Substitutions in a minibinder against a Cro/C1-type helix-turn-helix protein

The target was a Cro/C1-type helix-turn-helix (HTH) DNA-binding domain-containing protein, or possibly one domain of it.

Target sequence: MDKYKINEYLYRLNVVEYSAARKIIPKVLDISLNTFHNYRNIKIDSETDIPYGIIRKLEILFDVKRGDLENFQLKGKDLKTLIYSEKGK

Starting minibinder, 94 residues: MKGLILNIHVELTKDGIIKATADVYDPEDPSDEPTGYVGLQIDTKTGEYTLIKSNLSPEEFADVLEDVLEAIREELGVIVEMDEDYNVVSVEIN

Structure prediction before any mutation:
């Protein structure tokens, strides 16, 4: 499973649109084609992340909302909960 | 040394459209060189098709297209036959 839904949105395109997107997207992001392919293929259990600025640009390009490209959920406690959990419980 | 990756995606839509894309790239190569591409789309109801290639030699294109047709057969259960000029001449759905 991919860490980011980039392939999911790309494969919704027809083959003509896909051919254009593979050229346009790297140019807009100012990255190489190979870097873009690497971002597309980051697996869900990888420690590698796409730079935040690139993710925001991809959200605009795919016309999706903040966070929609993530195939993962971050769970955790807020800072105050963590501060008081070891002593104030 | 890292090798080239052939990334093939195939899909048969509810509307009977076969879509196949294949990308050829080196994930470790930072160059700006264009990556290889084959796109094949077939409307199984009308027989209309689109075949696109980019940045592949004729030998590379033939090899990649063979892999695309195999992926269509293996993943979708569809046999696509082409003539010597890469025209689609039959589509058999199992």
């Amino acid at each position: 499973m991919d860490k980011y839904k980039i392939n999911e949105y790309l494969y919704r395109l027809n083959v003509v649109e896909y051919s254009a997107a593979r050229k346009i997207i790297p140019k807009v992001l100012d990255i190489s084609l190979n870097t873009f392919h690497n971002y597309r293929n980051i697996k869900i259990d990888s420690e590698t992340d796409i730079p935040y600025g690139i993710i925001r640009k991809l959200e605009i390009l795919f016309d999706v909302k903040r966070g929609d490209l993530e195939n993962f959920q971050l769970k955790g406690k807020d800072l105050k909960t963590l501060i008081y959990s070891e002593k104030g419980k | 040394m890292k090798g080239l990756i052939l990334n093939i995606h195939v899909e048969l839509t509810k509307d009977g459209i076969i879509k196949a894309t294949a990308d050829v790239y080196d994930p470790e190569d930072p160059s700006d060189e264009p990556t290889g591409y084959v796109g094949l789309q077939i409307d199984t109801k009308t027989g209309e098709y689109t075949l696109i290639k980019s940045n592949l030699s004729p030998e590379e294109f033939a090899d990649v297209l063979e892999d695309v047709l195999e992926a269509i057969r293996e993943e979708l259960g569809v046999i696509v036959e082409m003539d010597e000029d890469y025209n689609v001449v039959s589509v058999e759905i199992n």

The site was largely helical. It offered nonpolar surface at Tyr11, Val15, Val16, Tyr18 and Leu33, positive charge at Arg22 and Arg40, and polar groups at Asn34, His37, Asn38 and Asn41. The binder covered it with four strands and a loop.

All structures and outcomes here were computed rather than measured, so every effect on binding is a prediction. Each round made substitutions in the running best and was judged against it.

1. S54E was predicted to bind more tightly. On the binder's fourth strand, Ser54 had made no lasting contact, whereas glutamate hydrogen-bonded to target Ser19 and formed salt bridges with Arg22 and Lys23. The longer side chain may have helped by reaching this basic patch, although binder Asn7 lost its hydrogen bond to target Tyr11. S54E was carried forward.

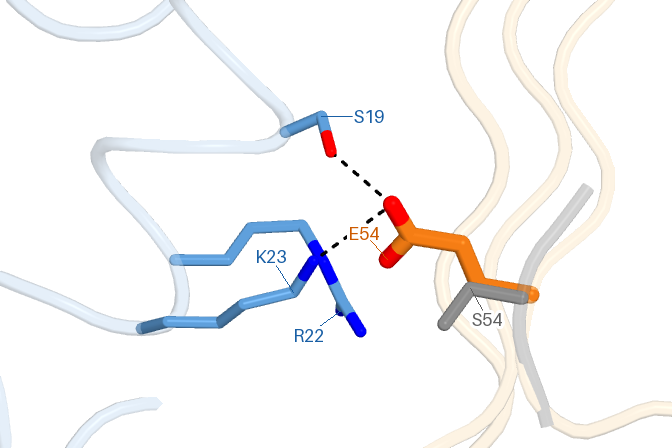
S54E beside target Ser19, Arg22 and Lys23, with the old side chain gray, the new one orange and target residues blue. Here and below, any dashes link polar atoms that lie close in one sampled model; the text counts only contacts that most of the models share.

2. With P27Y and Q41F, the design was predicted to bind far more weakly. The binder's loop residue Pro27 had grazed target Asn34 and Asn38, and its third-strand Gln41 had hydrogen-bonded to the backbone of target Val15, which a phenylalanine side chain cannot do. The variant could not be placed reliably, and neither substitution could be singled out.

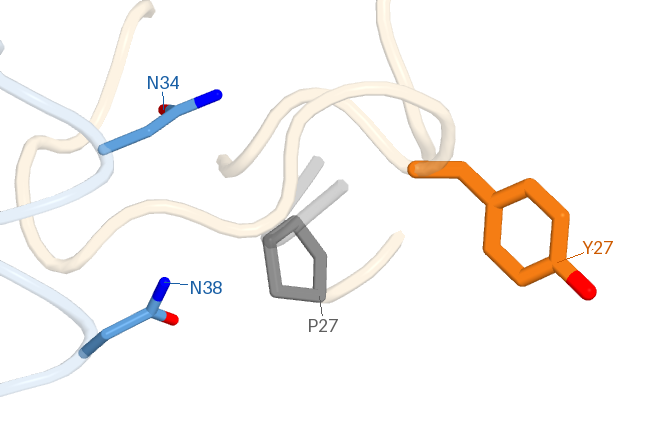
P27Y near target Asn34 and Asn38, with the variant overlaid on the earlier pose.

3. D23Q was predicted to bind far more weakly. From the binder's second strand, Asp23 had formed salt bridges with target Arg22 and Arg40 while resting against Tyr18 and His37. Glutamine hydrogen-bonded to Tyr18 and Arg40, but the salt bridges and packing disappeared, along with hydrogen bonds elsewhere. The arginines apparently favored a compact, negatively charged partner.

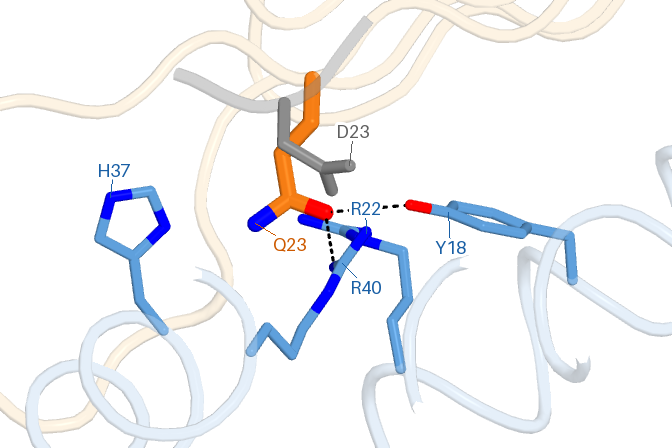
D23Q among target Tyr18, Arg22, His37 and Arg40.

4. The G36I variant was predicted to bind more weakly. At this third-strand position, glycine and isoleucine alike only brushed target Arg22, and binder Asn7 even regained its bond to target Tyr11. The contacts did not explain the decline.

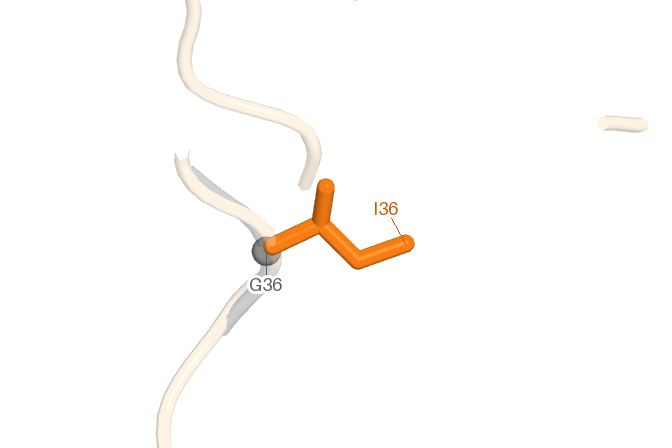
G36I, with no target residue near enough to draw.

5. Together, N7H and Y37I gave a design predicted to bind far more weakly. Binder position 7, on the first strand, remained peripheral. On the third strand, isoleucine kept Tyr37's packing against target Tyr18, Ser19 and Arg22 but had no hydroxyl for the Val15 backbone. Contacts with target Asn34 and His37 also lapsed, and either substitution could have contributed.

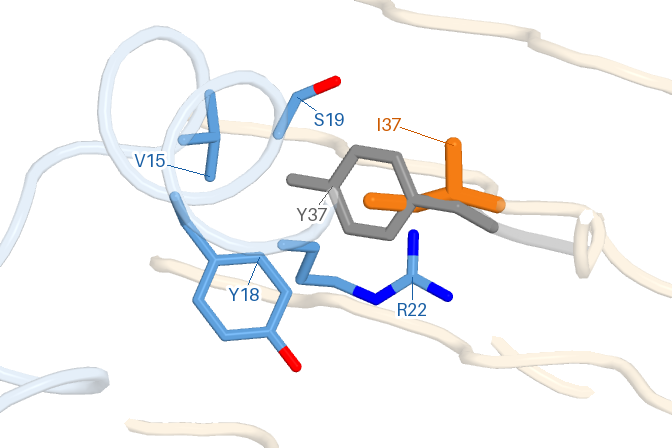
Y37I beside target Val15, Tyr18, Ser19 and Arg22.

6. A variant carrying D23H and Y37W was predicted to bind far more weakly, with no dependable model of the complex. Plausibly, removing the binder's charge beside target Arg22 and Arg40 was costly, as in round 3, though the bulkier tryptophan may also have fitted poorly.

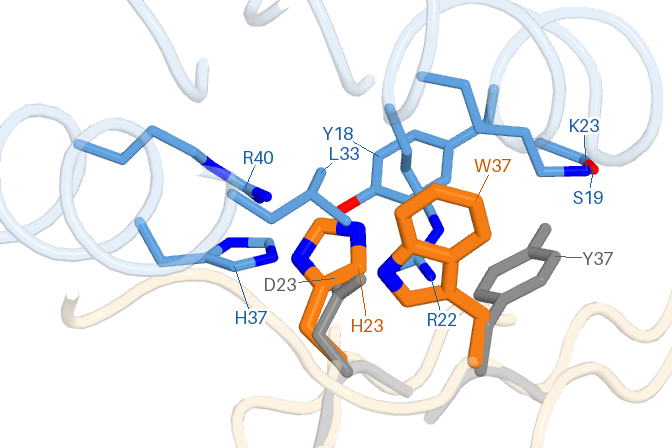
D23H and Y37W overlaid on the earlier pose, near target Tyr18, Ser19, Arg22, His37 and Arg40.

7. After A20K and E54K, the binder was predicted to bind far more weakly, and its placement became uncertain. Its second-strand Ala20 had scarcely reached target Val15, while its Glu54 had paired with target Arg22 and Lys23. Charge reversal or a poorly accommodated Lys20 might have been responsible; this round could not separate them.

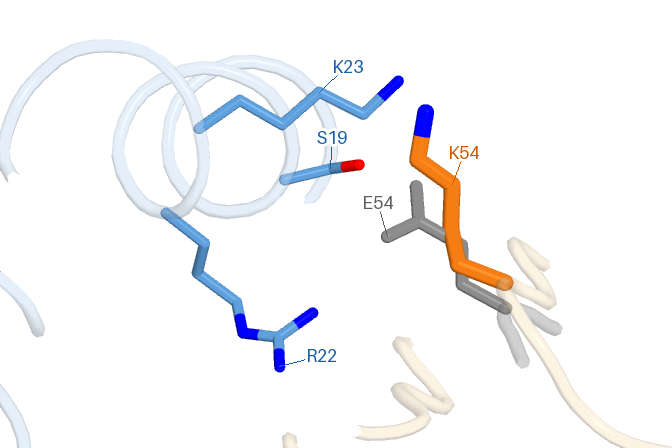
E54K near target Ser19, Arg22 and Lys23.

8. Y37Q with I52F was predicted to bind far more weakly. Binder Tyr37 had lain against target Tyr18, Ser19 and Arg22, and the fourth-strand Ile52 against target Val15 and Val16. Reshaping both may have spoiled the fit along this helix, but no trustworthy structure emerged to show how.

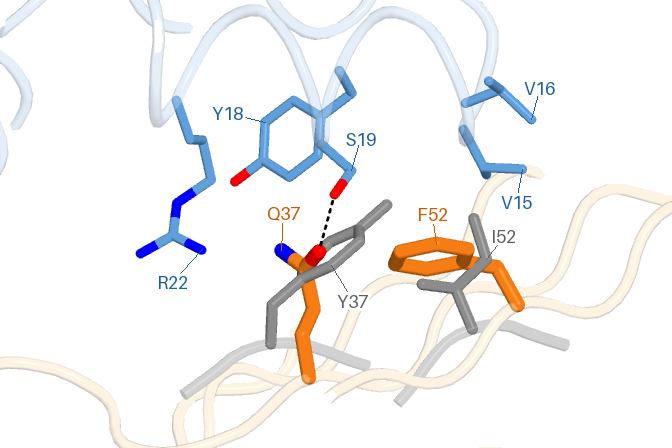
Y37Q and I52F beside target Val15, Val16, Tyr18, Ser19 and Arg22.

9. T35S and E70K yielded a design predicted to bind more tightly. In the binder's loop, serine reproduced threonine's hydrogen bonds to target Arg22 and His37 and its packing against Leu33. Binder position 70, in a helix, made no persistent contact before or after. The contacts left the gain unexplained, and both substitutions entered the running best.

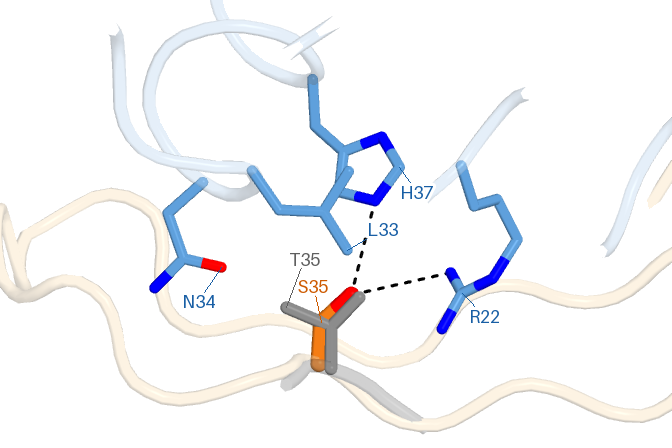
T35S among target Arg22, Leu33, Asn34 and His37.

10. With H9F and G36W, predicted binding was essentially unchanged, and neither was kept. On the first strand, phenylalanine rested against target Tyr11 as histidine had. Tryptophan only skimmed target Arg22, while binder Ser35 lost contact with target Leu33 and His37. Tolerance of tryptophan argued against bulk alone as the problem in round 4.

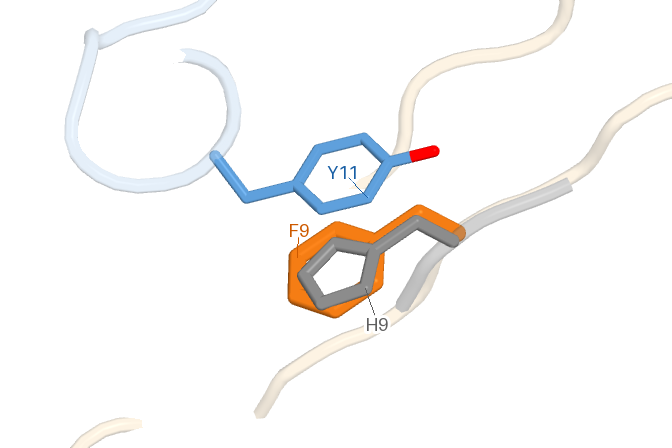
H9F beside target Tyr11.

11. The pair P27D and Y37F was predicted to bind more weakly. Binder Asp27 lacked proline's backbone hydrogen bond to target Asn38. Phenylalanine preserved the ring packing but gave up the bond to the target's Val15 backbone. Other losses included binder Tyr25's hydrogen bond to target Asn41, suggesting a disturbance beyond the substituted positions.

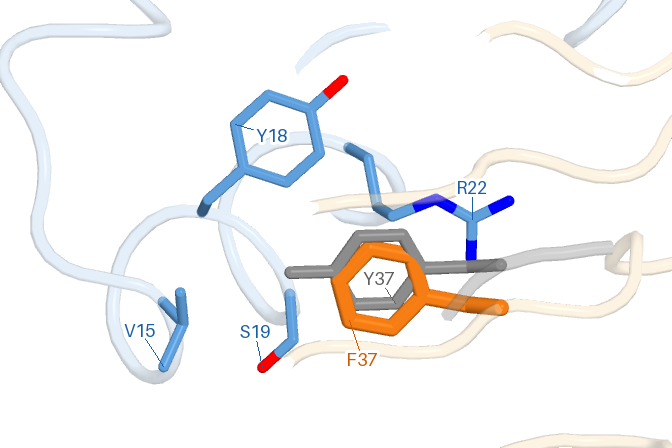
Y37F near target Val15, Tyr18, Ser19 and Arg22.

12. Given D23P and Y25E, the design was predicted to bind far more weakly and had no well-defined bound arrangement. On the second strand, the substitutions removed both the partner for target Arg22 and Arg40 and the tyrosine that had engaged target His37 and Asn41. Proline, lacking a backbone NH, may also have disrupted the sheet.

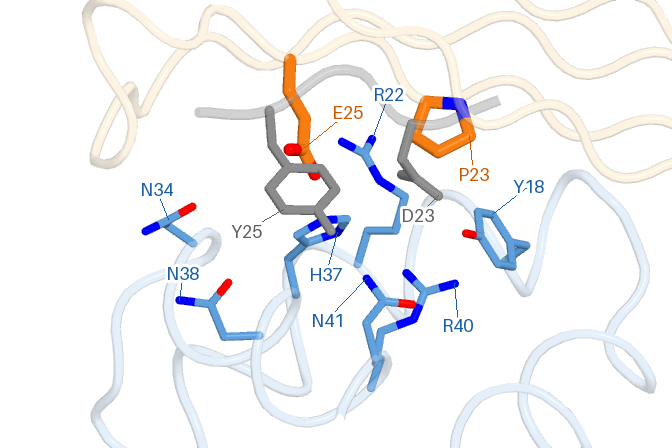
D23P and Y25E near target Tyr18, Arg22, His37, Arg40 and Asn41.

13. N7Q with P34S was predicted to bind more tightly. Glutamine, one methylene longer than asparagine, turned glancing contacts into hydrogen bonds with target Tyr11 and Asn41. Binder Ser34 hardly met the target, but its loop neighbors Ser31 and Asp32 gained contacts along target Ser32, Leu33 and Asn34, while binder Ser35 lost bonds to target Arg22 and His37. Longer reach, a freer loop or both may have helped. Both substitutions were carried forward.

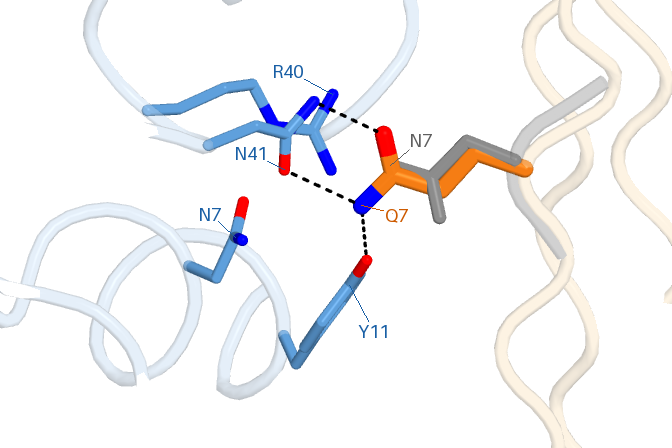
The binder's N7Q beside target Asn7, Tyr11, Arg40 and Asn41.

14. S35Y and Y37V produced a variant predicted to bind far more weakly. Binder Tyr35 added packing against target Asn34 and His37, but Val37 retained only target Arg22, losing Val15, Tyr18 and Ser19. Backbone bonds from binder Asp26 and Pro27 also vanished. Valine was probably too small to replace the ring, although the new tyrosine may have displaced the loop.

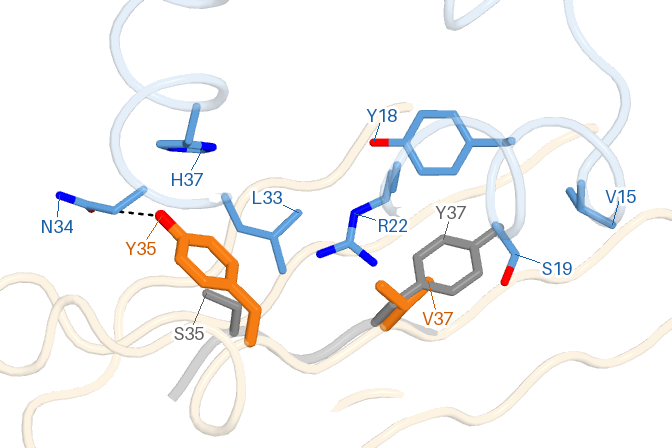
S35Y and Y37V with target Val15, Tyr18, Ser19, Arg22, Leu33, Asn34 and His37.

15. S35N was predicted to bind about as tightly as the running best and was not adopted. Asparagine added hydrogen bonds to target Arg22 and His37, while binder Ser31 lost its backbone bond to target Asn34. The changes may have offset each other.

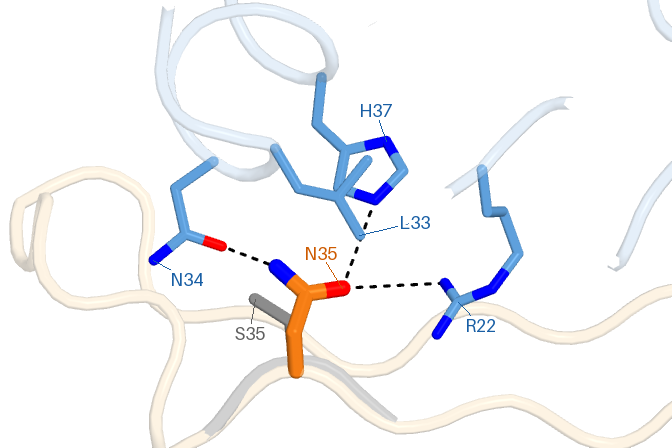
S35N among target Arg22, Leu33, Asn34 and His37.

16. K19L left predicted binding much the same, and lysine stayed. On the second strand, leucine kept the packing against target Asn14 but could not hydrogen-bond to the Tyr11 and Leu13 backbone. Those bonds were perhaps worth little, or were balanced by binder Ser35's restored backbone bond to target Arg22.

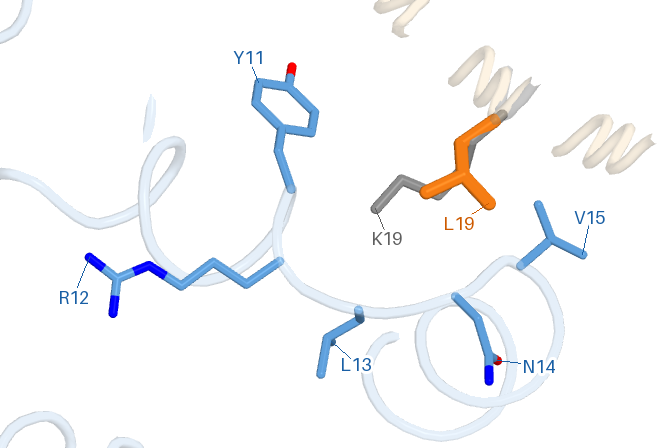
K19L beside target Tyr11, Arg12, Leu13, Asn14 and Val15.

17. With T21V and Y37F, the design was predicted to bind about equally well, and neither was retained. On the second strand, valine kept threonine's contact with target Tyr18 and added Tyr11. Phenylalanine again packed like tyrosine without bonding to target Val15. Either the hydroxyl was dispensable or valine compensated for its absence.

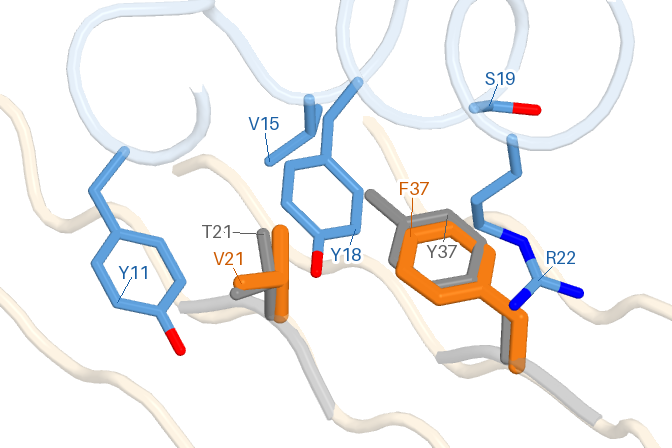
T21V and Y37F near target Tyr11, Val15, Tyr18, Ser19 and Arg22.

18. E54K alone made little difference to predicted binding and was not kept. Lysine gave up the hydrogen bond to target Ser19 and the salt bridges with Arg22 and Lys23, while the binder's loop exchanged some contacts for backbone bonds to target Asn34 and Thr35. Negative charge here therefore seemed optional, which implicated A20K, alone or in combination, in round 7.

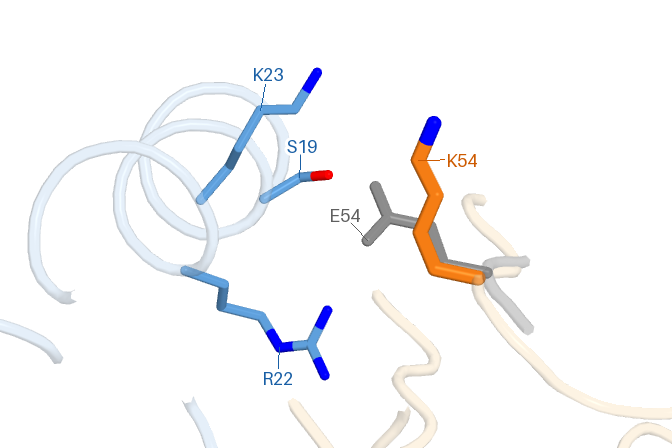
E54K beside target Ser19, Arg22 and Lys23.

The overall best design came from round 13 and carried N7Q, P34S, T35S, S54E and E70K. It was predicted to bind far more tightly than the start, with a confidently modeled interface.

Final sequence: MKGLILQIHVELTKDGIIKATADVYDPEDPSDESSGYVGLQIDTKTGEYTLIKENLSPEEFADVLEDVLKAIREELGVIVEMDEDYNVVSVEIN

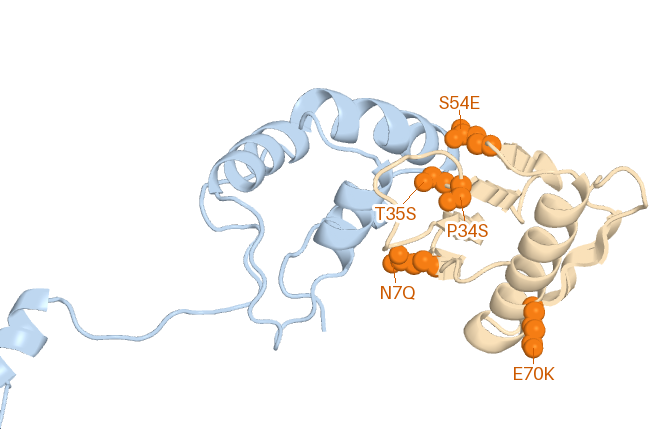
The final complex, with the target pale blue, the binder pale orange and side chains differing from the start as orange spheres.

The predictions favored a binder with aspartate at position 23, facing target Arg22 and Arg40, and a tyrosine-sized aromatic ring at 37, against target Tyr18, Ser19 and Arg22. Around these, binder Tyr25 engaged target His37 and Asn41, while binder Gln41, Thr50 and Ile52 covered target Val15. Glutamate was preferred to serine at 54, although lysine was later tolerated. Glutamine at 7 and serines at 34 and 35 accompanied gains, but only in paired substitutions. Binder positions 9, 19 and 21 accepted hydrophobic replacements without evident benefit.

The predictions disfavored replacing binder Asp23 or placing isoleucine at 36. On the less certain evidence of paired substitutions, they also argued against nonaromatic residues at 37, lysine at 20, phenylalanine at 41 or 52, and the loss of Pro27.